The target is the bacterial ribosomal RNA small subunit methyltransferase I.

Target sequence: MAKISFKVVSIPGQLYIVSTPIGNLEDISIRALNVLKEVDLIACENIGLSGRLLKKYDIQTKRIKYSDHNESYKSNKIVDLIAKGKNIALISDAGTPCISDPGYRLVNKANRRSIKVNSIPGPSSVISSLSVSGLPTDRFMFLGFVPKKKGRKKFLQYMSEIKNSTLVVFESPVRFIKLLNDIKIYLGNRIISVCREITKVYDEVYLGTVEECLTHFSEKTVKGEITIVISKEGYRL

Starting nanobody, numbered sequentially along the chain: QVQLVESGGGLVQAGGSLRLSCAASGFFDEYAALYWYRQAPGKEREWVAAIDYDDGDTEYADSVKGRFTISRDNAKNTVYLQMNSLKPEDTAVYYCYVDGDADYWGQGTQVTVSA

Computed backbone of the complex, before any changes:
Amino acid sequence: MAKISFKVVSIPGQLYIVSTPIGNLEDISIRALNVLKEVDLIACENIGLSGRLLKKYDIQTKRIKYSDHNESYKSNKIVDLIAKGKNIALISDAGTPCISDPGYRLVNKANRRSIKVNSIPGPSSVISSLSVSGLPTDRFMFLGFVPKKKGRKKFLQYMSEIKNSTLVVFESPVRFIKLLNDIKIYLGNRIISVCREITKVYDEVYLGTVEECLTHFSEKTVKGEITIVISKEGYRL
Amino acid sequence: QVQLVESGGGLVQAGGSLRLSCAASGFFDEYAALYWYRQAPGKEREWVAAIDYDDGDTEYADSVKGRFTISRDNAKNTVYLQMNSLKPEDTAVYYCYVDGDADYWGQGTQVTVSA
């Protein structure tokens, strides 16, 4: 007697937006694992980086590259494959795809073709950082990475104009101290929460004024992507 | 590992034509594509055209549609960019790129279009 297979990916021709760990590989959901095993292809930003996760969980599914460099063409190719009946998952290097990661154009194109786009929820460095920040989270604005040079001044001025919301930005370790100084200049000595290495061995959340953060981090070697949660104007501990 | 060697760049007058070549070696999976990108001085690198390595499907940036044609020669493992009706704004370093198991870039070839 043949048994009915209870697959999570049972209907052909769909796109799955799959959140993955931001540092601890155990943070992947059971549903994400099942989807990644069952789709025809996994579109991923960096094939090498995704390999550790997929190997840990014995996921054999074929990977194809999907990054900022190939998004213009590859998004059309992926939608055409899905239209022909392929089930395809999108992952980023870490966290939730399309959020400061490639994938928005793919999702937009899929929607315009009436392709079902499925959210497989999970880790996000933005949400994780807010949840441990110790700052108000009733209203927040995620602004992405702070620009390196062109448009940086205007971006910082724009941030200073947002007075009634918690702000969240990403920064690289190389520019982190410069950003703290820029925040002090443009926004003032705000209360901020610096979140780094969340879910990893050297996980740190430091809450203080910009000046306290400058003192704390100036003599440290800071590694990895940094999330800075910035209190609204006038907020006091 | 993929290696890419561009050739065919040079100086050409506006309205002229030029053909770029990208010789590719190494392993490609069936979903890889070869791309032409360009970067003008002081500008960001921009996508120009792509060709699918498996089925030969092509696509072009709006700025070059109808003027540029990407093609391949399977026997030589070479991809071409035929550039017609060239304009001064086409002046750039042209790069080939392959999205294999990593990002593979060529060294680039200069195209200069004089008014």
């Amino acid at each position: 007697m043949a048994k009915i297979s209870f697959k999570v990916v049972s209907i052909p021709g769909q796109l799955y937006i799959v959140s993955t760990p931001i540092g601890n590989l155990e943070d992947i959901s059971i549903r994400a694992l099942n989807v990644l095993k069952e789709v025809d292809l996994i579109a991923c930003e960096n094939i090498g980086l995704s390999g550790r996760l997929l190997k840990k969980y014995d996921i054999q599914t074929k990977r194809i590259k999907y990054s900022d460099h190939n998004e213009s063409y590859k998004s059309n190719k992926i939608v055409d494959l899905i239209a022909k009946g392929k089930n395809i998952a999108l992952i980023s290097d870490a966290g939730t795809p399309c959020i400061s990661d490639p994938g928005y154009r793919l999702v937009n194109k899929a929607n315009r073709r009436s392709i079902k786009v499925n959210s497989i929820p999970g880790p996000s460095s933005v949400i994780s950082s807010l949840s441990v920040s110790g700052l108000p989270t009733d209203r927040f604005m995620f602004l992405g990475f702070v620009p390196k040079k062109k448009g940086r001044k205007k971006f910082l001025q724009y941030m200073s104009e947002i007075k009634n919301s918690t702000l969240v930005v990403f920064e690289s370790p190389v520019r982190f101290i410069k950003l703290l100084n820029d925040i002090k200049i443009y926004l003032g000595n705000r209360i901020i929460s610096v979140c780094r290495e969340i879910t990893k061995v050297y996980d740190e959340v430091y809450l203080g004024t910009v000046e306290e953060c400058l003192t704390h981090f100036s003599e440290k070697t800071v590694k990895g992507e940094i999330t800075i949660v910035i209190s609204k104007e006038g907020y006091r501990l | 590992q993929v290696q890419l060697v561009e050739s065919g760049g040079g100086l050409v007058q506006a309205g002229g034509s030029l053909r770029l070549s990208c010789a590719a070696s190494g392993f490609f999976d069936e979903y890889a594509a070869l791309y032409w990108y360009r970067q003008a001085p002081g500008k960001e690198r921009e996508w120009v055209a792509a060709i699918d390595y498996d089925d030969g499907d092509t696509e072009y940036a709006d700025s070059v549609k109808g003027r540029f044609t990407i093609s391949r020669d399977n026997a030589k493992n070479t991809v071409y960019l035929q550039m017609n009706s060239l304009k001064p704004e086409d002046t750039a370093v042209y790069y080939c790129y392959v999205d294999g198991d990593a990002d593979y870039w060529g060294q680039g070839t200069q195209v200069t279009v004089s008014a």

All structures and binding outcomes here are computational predictions, and none has been measured.

The first candidate carries p.Tyr35Trp and p.Asp99Glu, a pair predicted to be damaging relative to the starting design, which remains the reference. In the reference, binder Tyr35 in CDR1 rests against target Asn70 and Tyr73, while binder Asp99 in CDR3 hydrogen-bonds to Asn70 and forms a salt bridge with target Lys74. Both replacements keep similar chemistry but add size, so crowding is plausible, although the candidate cannot be placed reliably on the target.

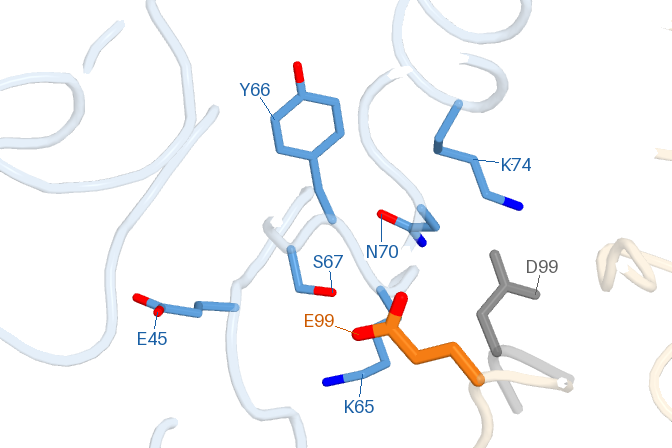
The p.Asp99Glu substitution is overlaid on the reference pose near target Lys65, Asn70 and Lys74, with the old side chain gray, the new one orange and target residues blue. The close-ups each come from a single predicted structure, whose polar contacts are dashed; only those that persist from model to model count as bonds in the text.

Combining p.Tyr35Ala with p.Gly100Thr is predicted to be strongly advantageous. Binder Ala35 gives up target Asn70 but still meets Tyr73, and position 100 only grazes target Ile47 and Lys65, as before. Binder Trp47 now reaches Tyr73, Asp54 pairs with target Lys77 and Glu59 settles against target Asn76, while Asp29 loses its packing against target Lys62. The small alanine may let Tyr73 sit more snugly, though the threonine could also contribute. This candidate becomes the reference.

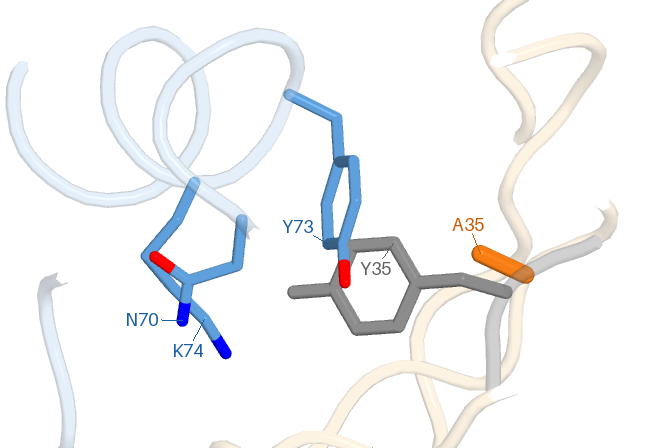
Binder p.Tyr35Ala is shown with target Asn70, Tyr73 and Lys74.

Next come p.Ala35Tyr and p.Thr100Asn, predicted to be severely damaging. The restored tyrosine regains target Asn70, but target Tyr73 loses its contact with binder Trp47 and its hydrogen bond and packing with binder Asp99. Position 100 stays peripheral. This suggests that bulk at position 35 keeps neighbouring side chains away from Tyr73. The reference is unchanged.

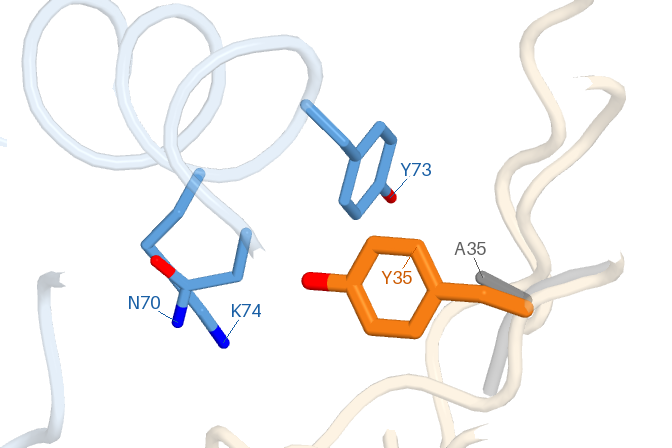
Binder p.Ala35Tyr is shown with target Asn70, Tyr73 and Lys74.

On its own, p.Asp29Ser is predicted to be tolerated. Binder Asp29 only brushes target Lys62, and the serine has no lasting contact. Binder Glu30 picks up a salt bridge to Lys62, perhaps standing in for the removed acid, and Tyr31 gains contact with target Lys77. With no clear benefit, the substitution is not kept.

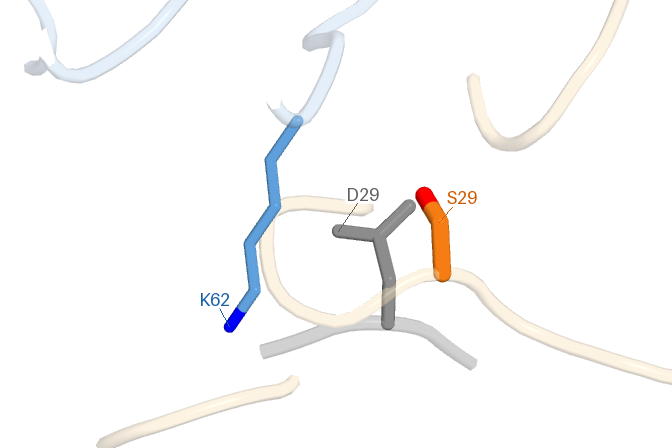
Binder p.Asp29Ser appears beside target Lys62.

The pairing of p.Asp55Ser and p.Thr100Asn is predicted to be advantageous, and both enter the reference. In CDR2, binder Asp55 had a salt bridge with target Lys77, which the serine hardly reaches. Binder Asn100, like the threonine, skims target Ile47 and Lys65. These contacts do not explain the gain, but the result makes Tyr35 the likelier cause of the earlier setback involving Asn100.

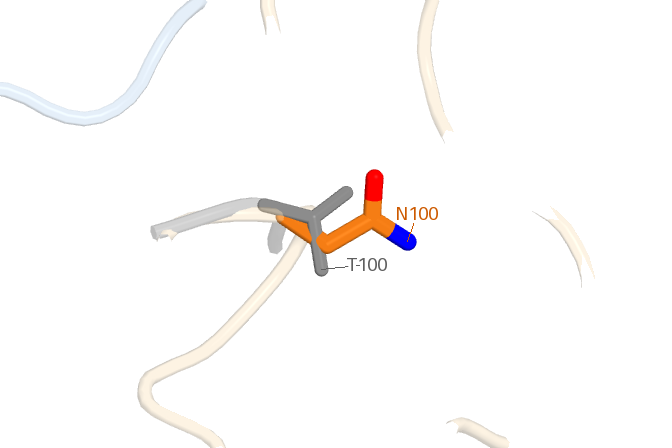
Binder p.Thr100Asn is shown with no target residue close enough to draw.

The single substitution p.Asp52Tyr is predicted to be advantageous. Binder Asp52 lay against target Lys77 and formed a salt bridge with it. The tyrosine instead packs against target Lys74 and Lys77 and hydrogen-bonds to the backbone of target Tyr73. Binder Tyr31 also gains Lys77, while Asp29 loses a salt bridge to target Lys62. Lysine has a long hydrocarbon stem beneath its charge, and covering these stems with a hydrogen-bonded ring may be worth more than an exposed ion pair. Tyr52 is carried forward in the new reference.

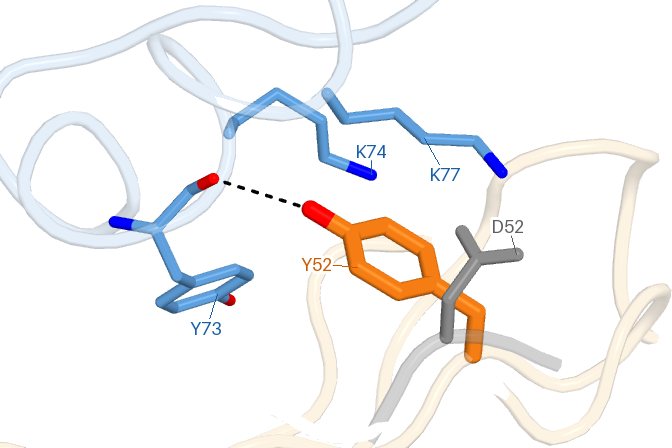
Binder p.Asp52Tyr is drawn with target Tyr73, Lys74 and Lys77.

Together, p.Tyr52Leu and p.Asp103Leu are predicted to be severely damaging, and neither is kept. No dependable model of the complex emerges, so only the old contacts offer clues. Leucine can supply neither the hydrogen bond of binder Tyr52 nor the charge of binder Asp103, which lies against target Lys65 and His69 and forms a salt bridge with the lysine.

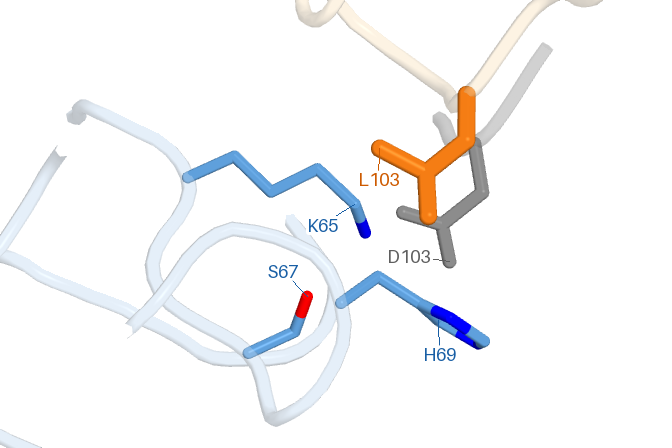
Binder p.Asp103Leu is shown near target Lys65, Ser67 and His69.

A candidate with p.Tyr31Arg and p.Ala102Trp is predicted to be heavily damaging. In the reference, binder Tyr31 nestles among target Leu41, Lys62, Ile64, Lys77 and Leu81, with its backbone hydrogen-bonded to Lys74, whereas binder Ala102 scarcely meets target Lys65. Arginine would bring positive charge to a hydrophobic patch edged with lysines, and tryptophan might not fit. Both ideas are inferences, since the new pose is uncertain. The reference stands.

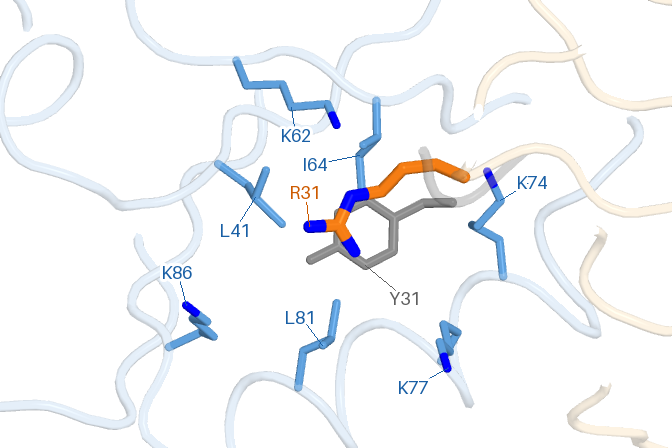
Binder p.Tyr31Arg appears with target residues including Leu41, Lys62, Ile64 and Leu81.

Introducing p.Asp99Thr with p.Asp103Leu is predicted to be severely damaging, so the reference stays. Binder Asp99 hydrogen-bonds to target Asn70 and Tyr73 and pairs with Lys74, while binder Asp103 pairs with target Lys65. The candidate has no trustworthy pose, but removing both acids probably leaves CDR3 poorly matched to this positively charged surface.

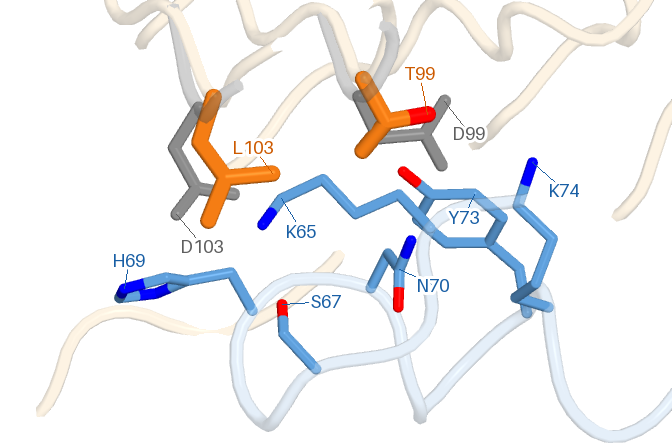
Binder p.Asp99Thr and p.Asp103Leu are overlaid on the reference pose near target Lys65, His69, Asn70, Tyr73 and Lys74.

With p.Tyr52Trp and p.Tyr97Ser, the predicted effect is damaging. Binder Trp52 covers target Tyr73, Lys74 and Lys77 but lacks the hydrogen bond to the backbone. Binder Ser97 falls short of target His69 and Asn70, against which the tyrosine rested. Binder Tyr31 also loses Lys77, and new salt bridges from Asp29 to target Lys62 and from Asp54 to Lys77 apparently do not compensate. Either substitution could be responsible, and both are dropped.

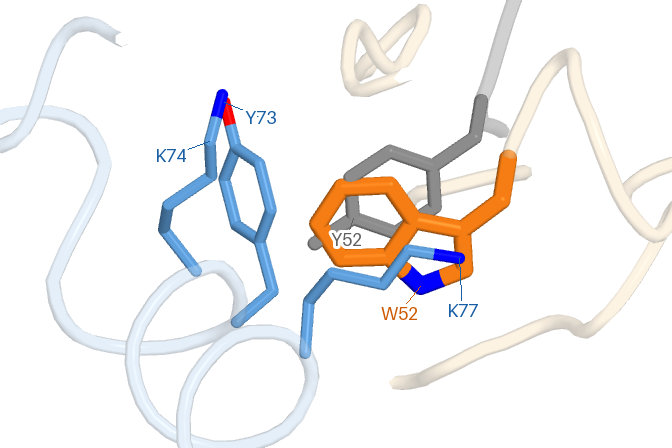
Binder p.Tyr52Trp is drawn with target Tyr73, Lys74 and Lys77.

The substitutions p.Tyr31Leu and p.Tyr52Arg are predicted to be strongly damaging and are not retained. They remove the binder rings that flank target Lys77, and the resulting complex cannot be modelled with confidence. Leucine may cover the patch around target Leu41 and Ile64 less fully, while arginine would face like charges on target Lys74 and Lys77.

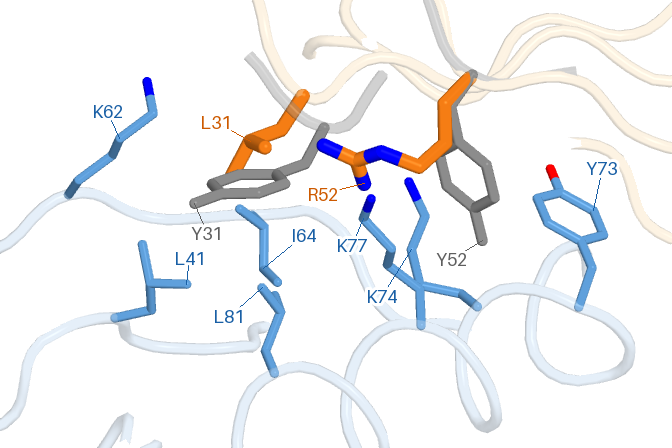
Binder p.Tyr31Leu and p.Tyr52Arg are overlaid on the reference pose near target Leu41, Ile64, Tyr73, Lys74 and Lys77.

Taken alone, p.Ser55Leu is predicted to be tolerated. Binder Ser55 has only a glancing contact with target Lys77, and the leucine makes no persistent contact, while binder Asp54 gains a salt bridge to that lysine. A hydrophobic side chain seems to find nothing to cover here, and the reference keeps its serine.

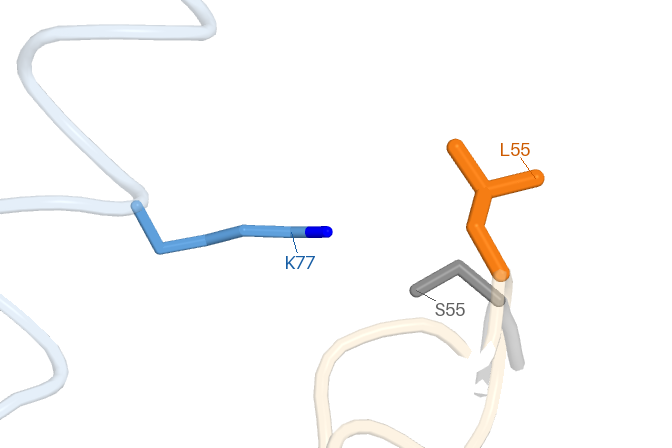
Binder p.Ser55Leu appears beside target Lys77.

Making p.Tyr52Phe alongside p.Asn100Leu is predicted to be damaging. Without the hydroxyl, binder Phe52 touches target Tyr73 and Lys77 but loses the hydrogen bond and the contact with Lys74. Binder Leu100 stays at the margin, near target Ile47 and Lys65. Binder Tyr31, Asp99 and Asp103 lose packing against target Lys77, Tyr73 and Lys65 respectively, although binder Asp29 and Asp54 gain salt bridges. The hydroxyl may help seat the wider interface, but this pair does not isolate its role. The reference holds.

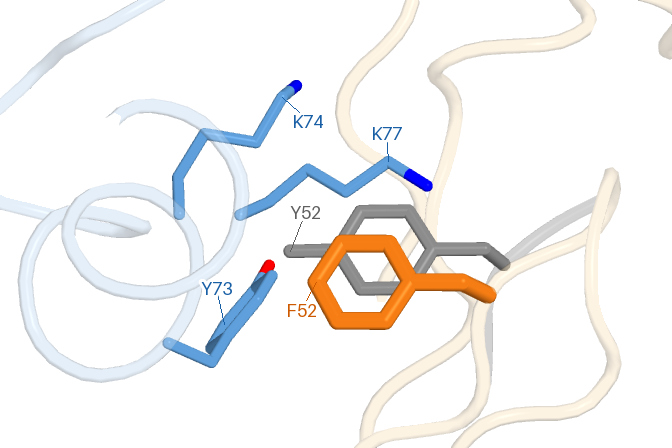
Binder p.Tyr52Phe is drawn with target Tyr73, Lys74 and Lys77.

The next candidate, p.Asp57Gly, is predicted to be neutral and is not adopted. Glycine abandons the salt bridge from binder Asp57 to target Lys77, but binder Asp54 forms one instead, suggesting that these CDR2 acids can cover for each other. Binder Tyr52 shifts its packing from target Lys74 to Tyr73, binder Tyr31 loses Lys77, and binder Asp29 pairs with target Lys62.

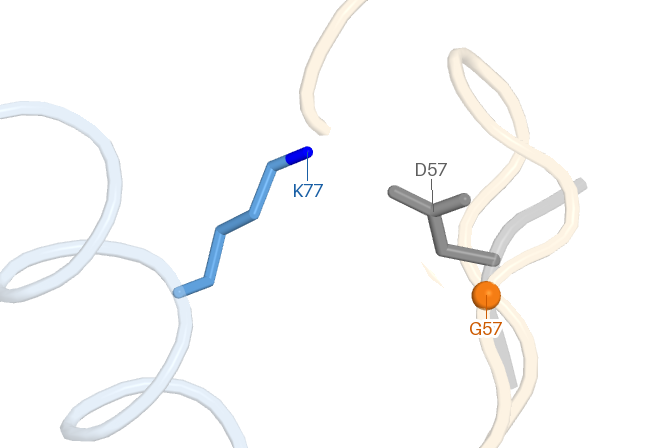
Binder p.Asp57Gly appears beside target Lys77.

When p.Tyr52Glu accompanies p.Asp101Trp, the result is predicted to be severely damaging. Binder Glu52 forms a salt bridge with target Lys77 but gives up Lys74 and the hydrogen bond to Tyr73. Binder Trp101 spreads over target Ile47, Arg63, Ile64 and Lys65, where the aspartate merely grazed Ile47. Meanwhile, binder Tyr31 loses target Leu81, binder Asp103 loses its packing against Lys65, and binder Glu59 approaches the like charge of target Asp80. The added contacts seem to come at the expense of more valuable ones, and the reference is retained.

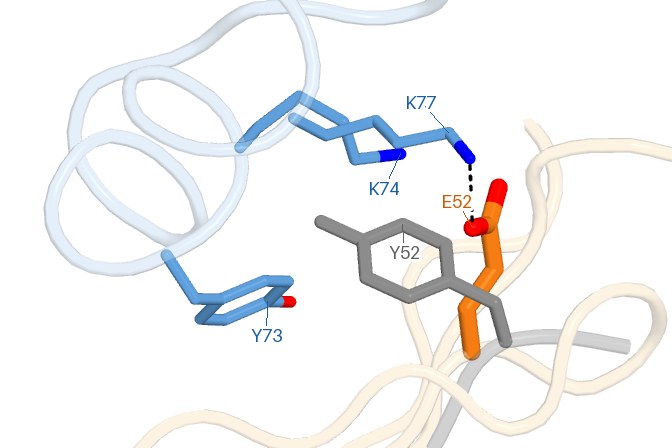
Binder p.Tyr52Glu is drawn with target Tyr73, Lys74 and Lys77.

The combination of p.Asp99Ser and p.Ala102Ser is predicted to be heavily damaging and is set aside. Binder Ser99 still hydrogen-bonds to target Asn70 but loses Tyr73 and the salt bridge to Lys74. Binder Ser102, like the alanine, hardly reaches target Lys65. Binder Tyr37 gains contact with Tyr73, but binder Tyr31 loses its backbone hydrogen bond to Lys74 and its contact with target Lys77. The missing carboxylate is the likelier cause, since a hydroxyl cannot replace its charge.

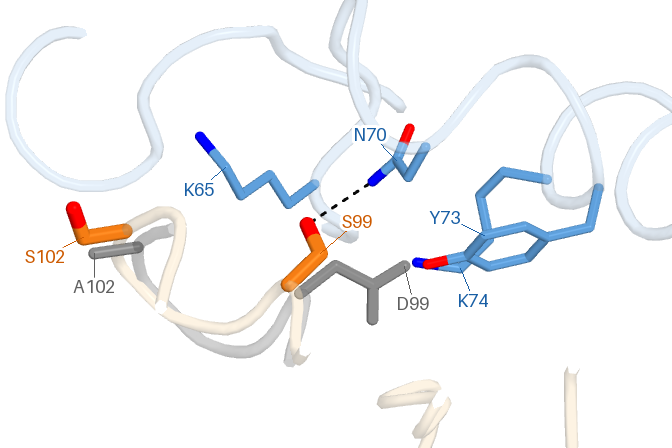
Binder p.Asp99Ser and p.Ala102Ser are shown with target Lys65, Asn70, Tyr73 and Lys74.

Pairing p.Tyr31Trp with p.Asp103His is predicted to be strongly damaging, leaving the reference in place. The candidate yields no reliable pose. Tryptophan may be too large for the site that binder Tyr31 occupies beside target Leu41, Ile64 and Leu81, and histidine cannot reproduce the salt bridge to target Lys65.

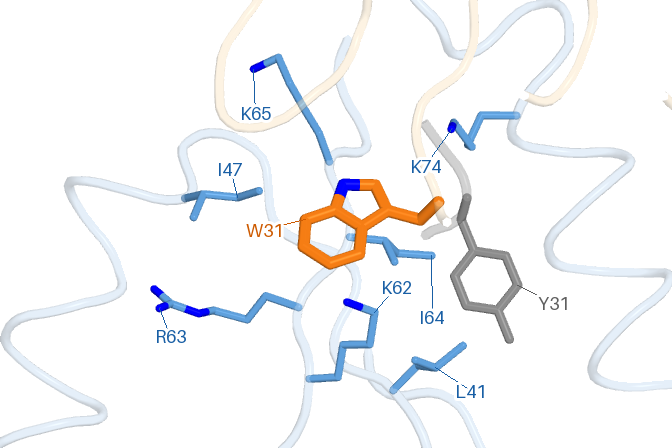
Binder p.Tyr31Trp is overlaid on the reference pose near target Leu41, Lys62, Ile64 and Lys74.

The best design overall carries p.Tyr35Ala, p.Asp52Tyr, p.Asp55Ser and p.Gly100Asn. Together they are predicted to be strongly advantageous over the start, with a confidently modelled interface.

Final sequence: QVQLVESGGGLVQAGGSLRLSCAASGFFDEYAALAWYRQAPGKEREWVAAIYYDSGDTEYADSVKGRFTISRDNAKNTVYLQMNSLKPEDTAVYYCYVDNDADYWGQGTQVTVSA

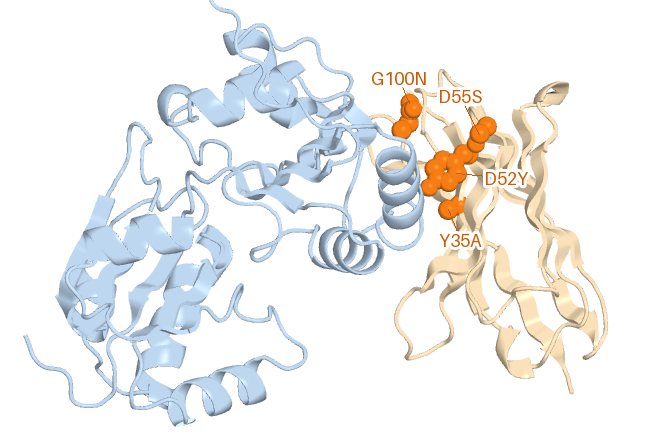
The whole final complex shows the target in pale blue and the binder in pale orange, with side chains that differ from the start as orange spheres.

The predictions favor a binder that makes room for target Tyr73 and meets the nearby lysines with both rings and acids. A small side chain at binder position 35 appears to let Ala33, Trp47, Ala50 and Glu59 gather around Tyr73. Tyrosine at binder position 52 has the most direct support, combining packing against target Lys74 and Lys77 with a hydrogen bond to the target backbone.

On the less direct evidence of paired substitutions, the predictions also favor binder Tyr31 on the hydrophobic patch of target Leu41, Ile64 and Leu81, and aspartates at binder positions 99 and 103 facing target Lys74 and Lys65. Binder Tyr97 seems worth keeping against target His69, which also meets the unvaried framework residues Tyr37 and Trp105. Binder positions 29, 55 and 57 accept change, and position 100 stays peripheral.

The changes to avoid, as modelled, are bulk at position 35, replacement of the tyrosines at 31 and 52, and loss of the aspartates at 99 and 103. Extra salt bridges or packing at the rim are not expected to make up for disturbing this core.